The surface that this nanobody covered on the copper chaperone NosL, from Campylobacterota, was made of helical segments and a connecting loop, with charged and polar side chains lying among hydrophobic ones. Every structure and outcome described here was computed, and none was measured in an experiment.

Target sequence: MKSFNLLLILAISFFTACNSTQHSGAKEPQSDSRVCPKCHMELDKSNAHSASIVKNNSLYYFDDIGCLILWSHENKLDAKSAKVFTKDSARYIDATKAHYKIGEKTPMSYGFVAFENSIEETIDFDEVRIKMLRGEHMANPKIRKQILGY

Starting nanobody: EVQLVESGGGLVQPGGSLRLSCAASGFTFSDYAMGWFRQAPGQEREFVALIVGNIDFRDYSDSARGRFTISRDNAKNTVYLQMNSLKPEDTGVYFCAAAEYSSGTSPDDYDYWGQGTQVTVSS

This is the structural model for those sequences.
């Protein structure tokens, strides 16, 4: 008889835990929105060049890895917790596990592209972040010329 | 016409402090990245610090980090370099620089330059 009362108490606790999990407060608008909160452009349906990050239990998507970095900086968020969409494996992986190159056209012209597999002449996410914040990206005409050779 | 005018240089003993100022005119100050570079005799200009105004980002060379602080006052069109714990190796001419686009740590990334102010750290 005491074991049945214990089960009823656990059931009540279980319901309470479930309710707490489902009450993700007044979420930031459009947590599943495919509109980048930094540049206000919609992600391509392929997810190419995109990134995502969680802020206050809401998931935000960005059409360009550079937009993720700038927005995270503005919101005092650690961008290392982000995920990036990879060109070679076509999936989101942890930003810190990806390998990056600069030189491709991207929606905001910052030019960084993520790869899951190591390839020649890649940099890590910390270097991408610093370069973005310093303005060392392809939206800067001088940097674009240096990279493209013109 | 764009002008950058540095001031606040001088002679200081090791361990001392100086505050450099750079007054800017002829462009929309808040749209520009500002940098400080220095040049010792016989050396190339080297990066010291930068501040990117529109995103409130600052960066420093390894030798400056922890001792120097870059700041800006957009109302006064002025960028500052607070230099603490100065060493003889900090001796040189300090240049203010401006770039329309956020630029890196190379002198070639900056469009406009001041004439420089001398900093001498000597006993």
């Amino acid at each position: 008889m005491k074991s049945f009362n214990l089960l009823l108490i656990l059931a009540i606790s279980f319901f309470t835990a479930c309710n707490s999990t489902q009450h993700s407060g007044a979420k930031e608008p459009q947590s599943d929105s495919r509109v980048c909160p930094k540049c206000h452009m919609e992600l391509d349906k392929s997810n190419a060049h995109s990134a995502s990050i969680v802020k206050n239990n809401s998931l935000y998507y960005f059409d360009d890895i550079g937009c993720l970095i700038l927005w995270s900086h503005e919101n005092k968020l650690d961008a290392k917790s982000a995920k990036v969409f990879t060109k070679d494996s076509a999936r989101y992986i942890d930003a810190t596990k990806a390998h990056y190159k600069i030189g491709e056209k991207t929606p905001m012209s910052y030019g960084f592209v993520a790869f899951e597999n190591s390839i020649e002449e890649t940099i890590d996410f910390d270097e991408v972040r610093i370069k973005m914040l310093r303005g060392e990206h392809m939206a800067n005409p001088k940097i674009r010329k240096q990279i493209l050779g013109y | 016409e764009v002008q950058l005018v540095e001031s606040g240089g001088g002679l200081v003993q090791p361990g001392g402090s100086l505050r450099l100022s750079c007054a800017a005119s002829g462009f929309t100050f808040s749209d520009y990245a500002m940098g400080w570079f220095r040049q010792a005799p016989g050396q190339e200009r080297e990066f010291v610090a930068l501040i990117v105004g529109n995103i409130d980002f600052r960066d420093y060379s390894d030798s400056a980090r922890g001792r120097f602080t870059i700041s800006r006052d957009n109302a006064k069109n002025t960028v500052y370099l607070q230099m603490n714990s100065l060493k003889p190796e900090d001796t040189g001419v300090y240049f203010c620089a401006a770039a329309e686009y956020s630029s890196g740590t190379s002198p070639d990334d900056y469009d406009y330059w001041g004439q420089g102010t001398q900093v001498t750290v000597s006993s």

Residues are numbered sequentially along each chain, without an antibody numbering scheme. In the starting model, the nanobody's CDR2 loop lay against the target's helical residues His73, Ile130, Leu133 and Arg134. CDR3 also met Arg134, and extended over the target's loop residues Glu136 and Asn140 to Pro141 and Lys142 in the next helix. Each variant was made from the best design so far, called the baseline, and compared with it.

The first mutation, D59P, replaced a CDR2 aspartate that formed a salt bridge with the target's Arg134. Predicted affinity was lower, and the starting design remained the baseline. The variant could not be placed on the target with confidence. Proline has no charge to pair with arginine and also restricts the backbone, so either change may have contributed.

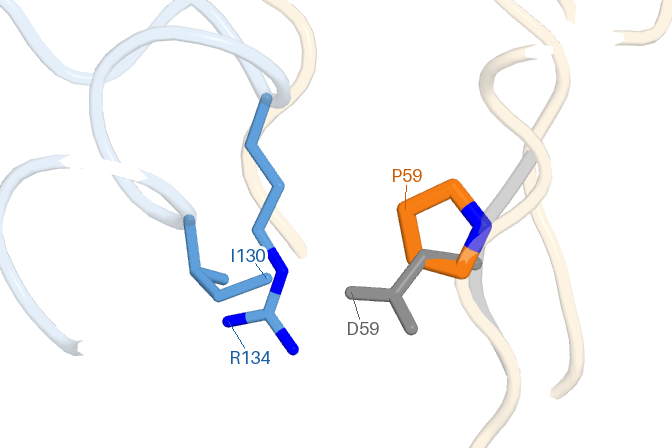
D59P laid onto the earlier design's pose, with the old side chain in gray, the new one in orange, and target residues Ile130 and Arg134 in blue. In every panel, a dashed line is a polar contact in that particular model; the text counts only contacts that most of the models share.

In CDR3, S102G removed the side chain of a serine that had a backbone hydrogen bond with the target's Asn140. The result was a large predicted gain, and this variant became the baseline. Gly102 kept the hydrogen bond, while the binder's Val52 gained packing against target Arg134 and its Glu100 gained a backbone hydrogen bond with target Lys142. Glycine allows backbone angles that other residues disfavor, which may have let the loop settle more closely.

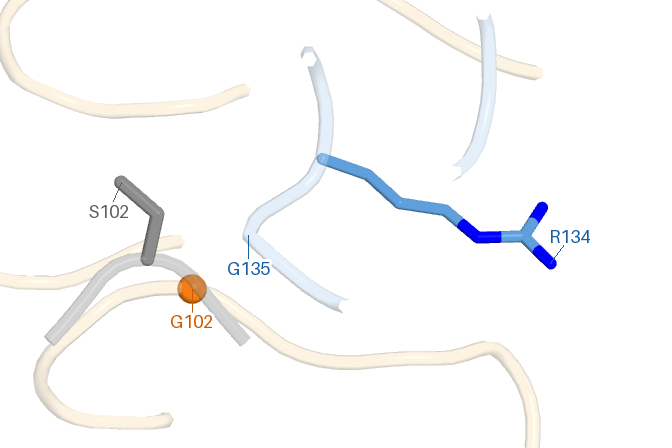
S102G beside the target's Arg134 and Gly135.

A99Y put an aromatic ring in place of a CDR3 alanine that only grazed the target's Lys142. It came out far behind in the prediction and was dropped. No reliable binding arrangement emerged. Tyrosine may have been too bulky for this position at the base of the loop.

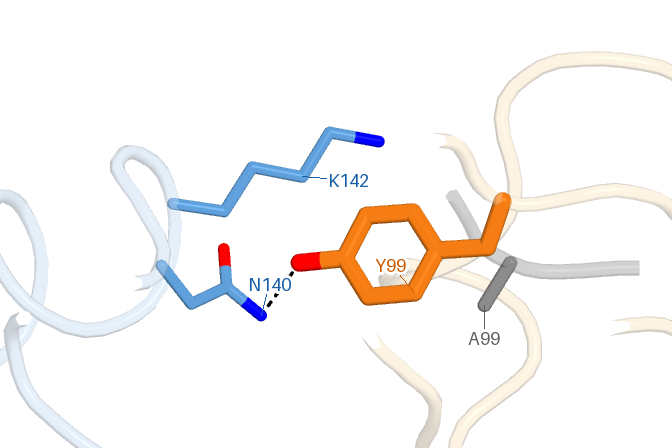
A99Y with target residues Asn140 and Lys142.

The binder's Leu50, in CDR2, rested against the target's Arg134, and L50E made it acidic. This was computed to be strongly unfavorable, so leucine stayed. The modelled complex was uncertain. An acid near arginine can look attractive, but arginine also offers a hydrocarbon stem and a flat face for packing, and leucine probably suited those better than a charge that would have to shed water.

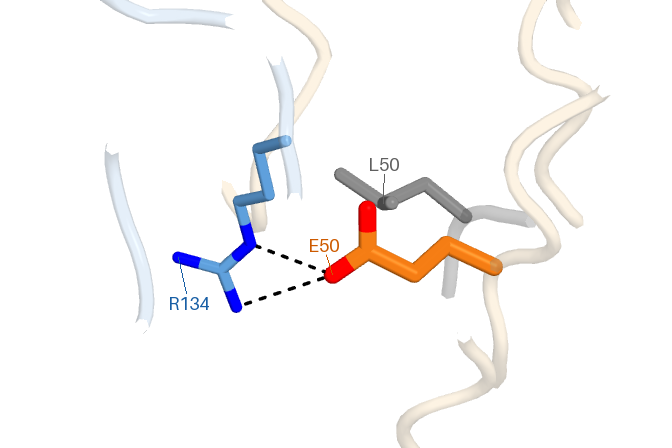
L50E next to the target's Arg134.

F57M exchanged a ring for a flexible chain in CDR2, where Phe57 contacted the target's His73, Ile130, Leu133 and Arg134. The variant was a much poorer predicted binder and was set aside. Its position on the target was unresolved. Although methionine is hydrophobic too, it likely could not reproduce the broad, rigid surface that spanned these helical residues.

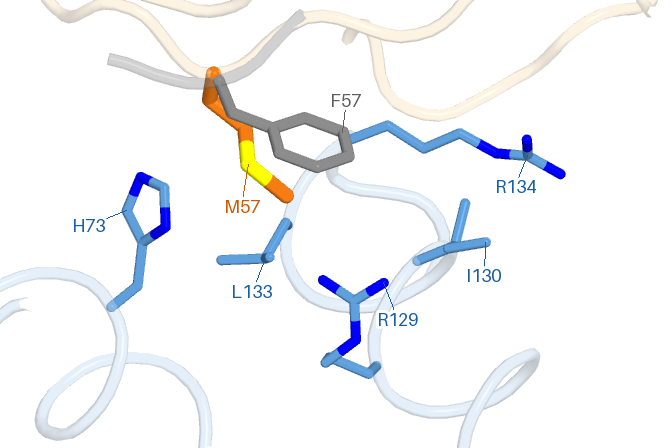
F57M laid onto the earlier design's pose, among target residues His73, Ile130, Leu133 and Arg134.

G104M added a side chain to a CDR3 glycine that made only faint contact with the target's Arg134 and Glu136. A predicted loss followed, and glycine was retained. Met104 packed against target Glu136 and Ile143, but the backbone hydrogen bond between binder Gly102 and target Asn140 disappeared. The added packing may have come at the expense of the loop's shape.

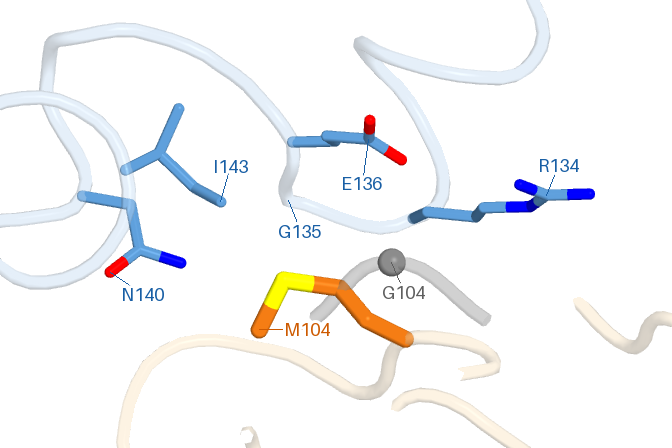
G104M with the target's Arg134, Glu136, Asn140 and Ile143.

Back in CDR2, D56Y altered an aspartate joined to the target's His73 by a backbone hydrogen bond. Predicted affinity was far lower, leaving the baseline as it was. There was no trustworthy model of the new contacts. A backbone contact can still depend on the side chain, and aspartate, which often stabilizes turns, may have supported the local conformation.

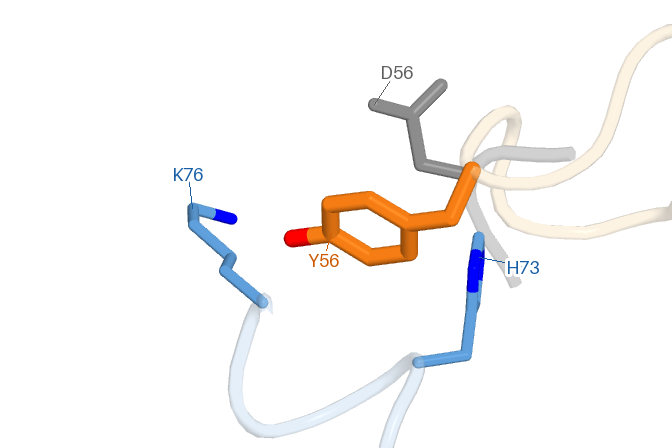
D56Y laid onto the earlier design's pose, near target residues His73 and Lys76.

V52M lengthened the CDR2 valine that now lay against the target's Arg134. This variant came out ahead in the prediction, making V52M/S102G the baseline. Met52 still packed against that arginine, while the binder's Ile55 and Phe57 lost their packing with target His73. The contacts alone did not explain the gain, although a flexible, unbranched chain may have fitted the arginine better.

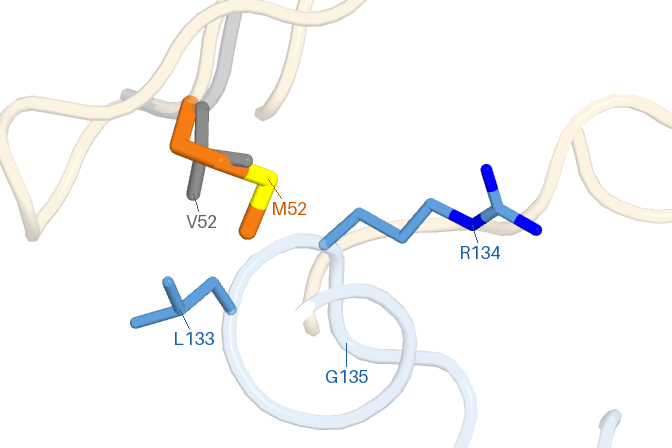
V52M beside the target's Leu133, Arg134 and Gly135.

S103K introduced a positive charge in CDR3, at a serine whose backbone was hydrogen-bonded to the backbone of the target's Arg134. It produced a large predicted loss and was not kept. Lys103 preserved that bond but sat close to target Lys142, which lost its backbone hydrogen bond with binder Glu100. Both charge repulsion and added bulk were plausible causes.

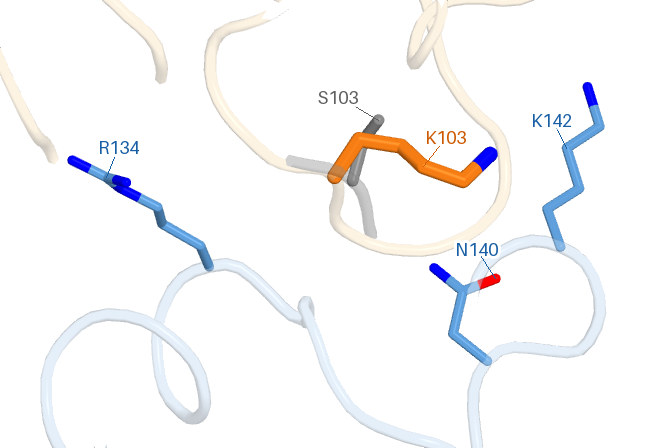
S103K with target residues Arg134, Asn140 and Lys142.

S103L placed an uncharged side chain on the same binder serine, the backbone partner of target Arg134. The mutation was computed to be highly unfavorable, and serine stayed. The prediction gave no dependable placement. Since leucine and lysine both fared badly, size looked a better shared explanation than charge.

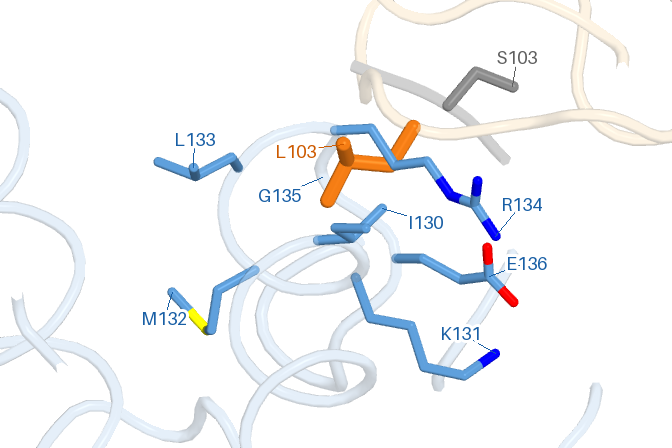
S103L laid onto the earlier design's pose, alongside the target segment from Ile130 to Glu136.

M52Y brought an aromatic ring to the CDR2 position where methionine lay against the target's Arg134. The variant fell far behind the baseline in the prediction and was discarded. How it would sit on the target was unclear. A site that accepted a pliable methionine may have lacked room for a wide, rigid ring.

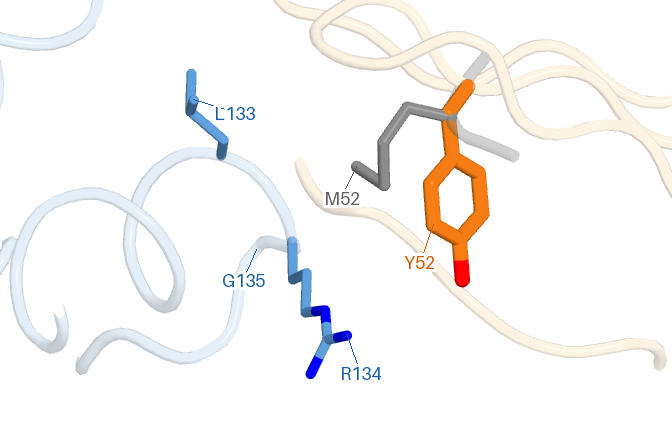
M52Y near target residues Leu133, Arg134 and Gly135.

Tyr101 in CDR3 packed against the target's Asn140 and Pro141, and Y101D replaced it with a short acid. Predicted affinity was about the same, so the baseline kept tyrosine. Asp101 made a backbone hydrogen bond with target Asn140, and binder Phe57 regained contact with target His73. These contacts may have offset the lost packing, or the ring may have contributed little.

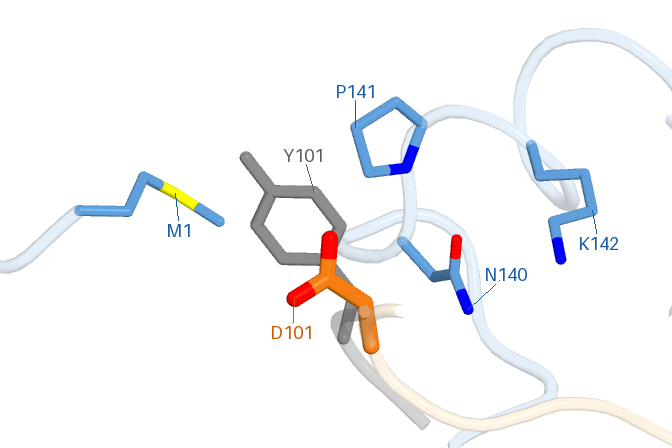
Y101D with the target's Asn140, Pro141 and Lys142.

G104Y returned to the CDR3 glycine that brushed the target's Arg134 and Glu136. It gave a poorer predicted binder and was not carried forward. Tyr104 hydrogen-bonded to target Asn140 and packed against Ile143, but binder Glu100 lost its backbone hydrogen bond with target Lys142. As with methionine here, new side-chain contacts came with the loss of a backbone bond elsewhere, suggesting that bulk displaced the loop.

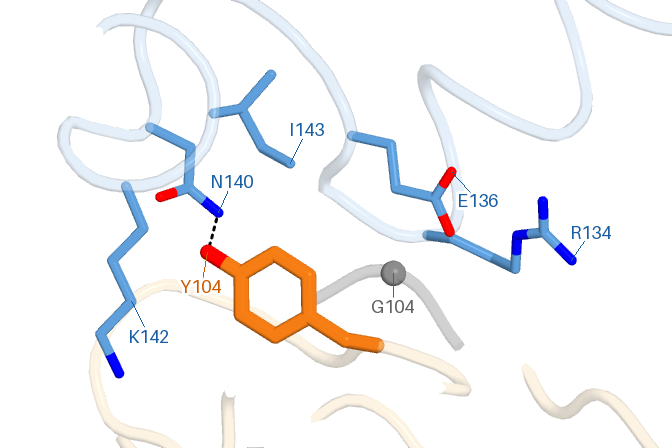
G104Y among target residues Arg134, Glu136, Asn140, Lys142 and Ile143.

D109L made a CDR3 aspartate hydrophobic. In the baseline it hydrogen-bonded to the target's Gln146, and in the starting model it had been near the target's like-charged Glu136. The mutation was computed to be favorable, and V52M/S102G/D109L became the baseline. Leu109 packed against target Lys142 and Ile143, binder Ile55 and Phe57 regained packing with target His73, and binder Ser103 added a hydrogen bond to the backbone of target Arg134. Leucine probably suited the nonpolar patch formed by isoleucine and the stem of lysine, and removing the acid may also have eased repulsion.

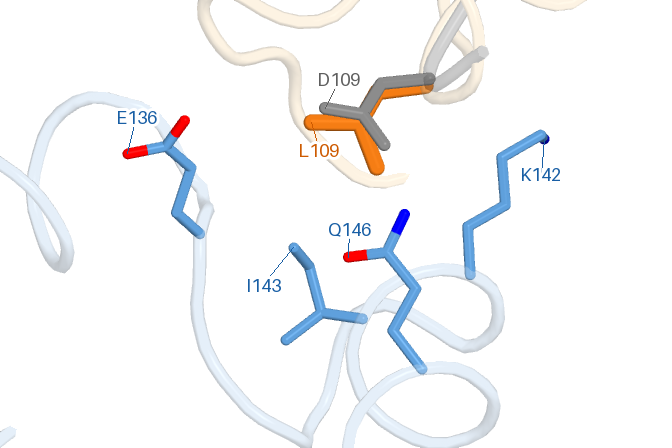
D109L with the target's Glu136, Lys142, Ile143 and Gln146.

S103A removed the hydroxyl from the binder's Ser103, which now bonded to the backbone of target Arg134 through both its side chain and its own backbone. The prediction was essentially unchanged, and serine was retained. Ala103 kept the bond between backbones, and binder Leu109 gained a backbone hydrogen bond with target Lys142. Set beside the lysine and leucine variants, this suggested that small size mattered more than the hydroxyl.

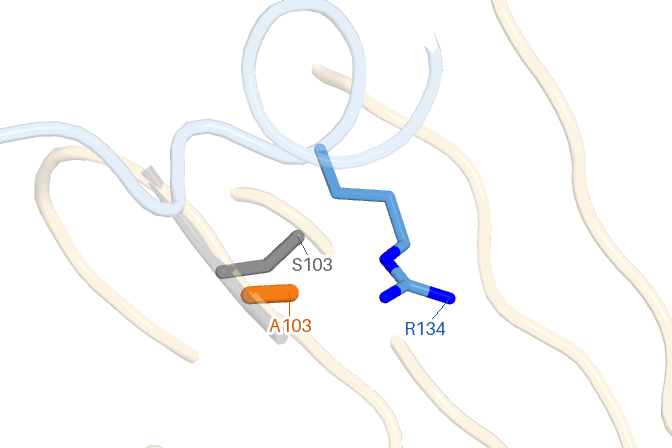
S103A beside the target's Arg134.

Y101F took the hydroxyl off the CDR3 tyrosine that rested on the target's Asn140 and Pro141. The variant came out about level in the prediction and was not adopted. Phe101 touched the same residues. With aspartate also tolerated, this position appeared to place few demands on its side chain.

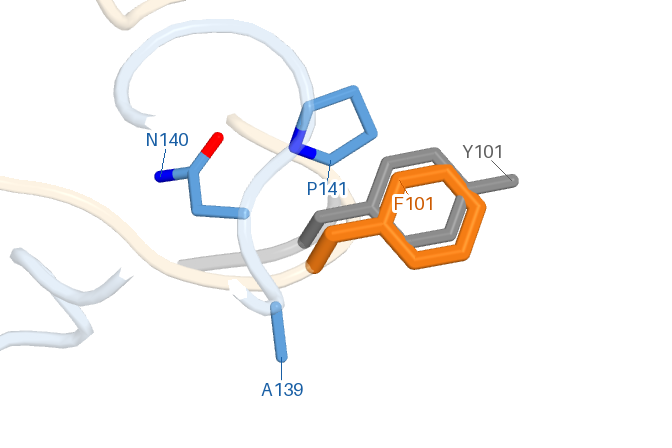
Y101F near target residues Ala139, Asn140 and Pro141.

M52I substituted a branched side chain for the CDR2 methionine in contact with the target's Arg134. Predicted affinity was much lower, so methionine stayed. Ile52 scarcely reached target Leu133 and Arg134, and packing was lost between binder Leu50 and target Arg134 and between binder Phe57 and target Ile130. Isoleucine branches near the backbone as valine does but is larger, so it may have disturbed its neighbors without supplying methionine's reach.

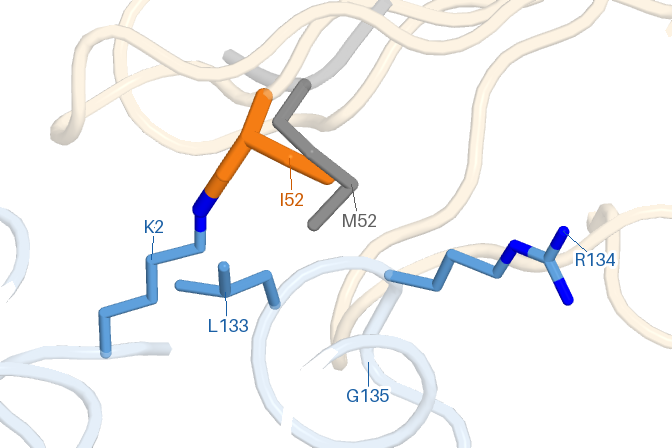
M52I with the target's Leu133, Arg134 and Gly135.

S103K was then made on the baseline containing Leu109, where both the hydroxyl and the backbone of binder Ser103 bonded to the backbone of target Arg134. It again brought a large predicted loss and was rejected. This time no convincing complex was obtained. The outcome was consistent with limited room at this position in either background.

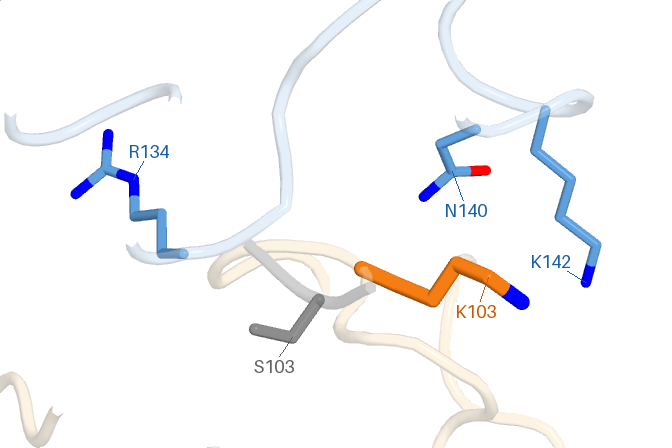
S103K shown with target residues Arg134, Asn140 and Lys142.

The best design overall was V52M/S102G/D109L. It was a far better predicted binder than the start, and its interface was modelled with confidence.

Final nanobody: EVQLVESGGGLVQPGGSLRLSCAASGFTFSDYAMGWFRQAPGQEREFVALIMGNIDFRDYSDSARGRFTISRDNAKNTVYLQMNSLKPEDTGVYFCAAAEYGSGTSPDLYDYWGQGTQVTVSS

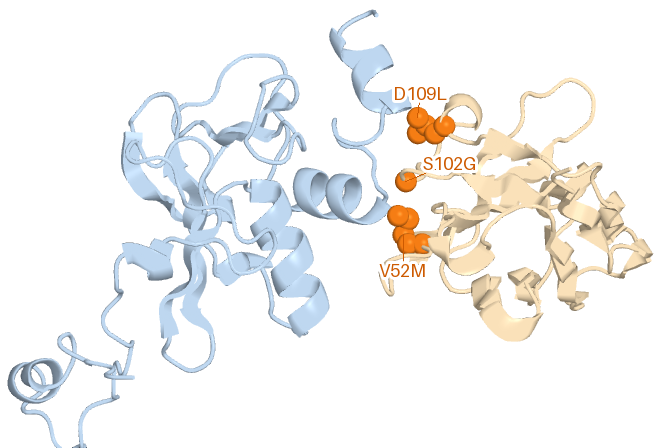
The whole final complex, with the target in pale blue, the binder in pale orange and the side chains that differ from the start as orange spheres.

Taken together, the predictions favored a binder that surrounded the target's Arg134. On the binder, this meant leucine at position 50 and flexible methionine at 52 for packing, aspartate at 59 for the salt bridge, and an aromatic Phe57 spanning the arginine and nearby helical residues. The binder's Ile55 and Asp56 extended that patch at target His73. In CDR3, the predictions favored glycine at 102 and 104, with a small serine or alanine at 103 to pair with the arginine's backbone. They also preferred a hydrophobic Leu109 against target Lys142 and Ile143, while binder position 101 accepted either a ring or aspartate. The salt bridge from binder Asp111 to target Lys142 and the backbone hydrogen bond between binder Thr105 and target Glu136 were present in the starting and final models, although neither binder residue was varied.

The changes to avoid, according to the predictions, were bulky side chains at binder positions 56, 99, 103 and 104, isoleucine or tyrosine at 52, glutamate at 50, methionine at 57 and proline at 59. The favored binder combined closely fitted hydrophobic side chains in CDR2 with a compact stretch of CDR3 that kept its backbone hydrogen bonds to the target.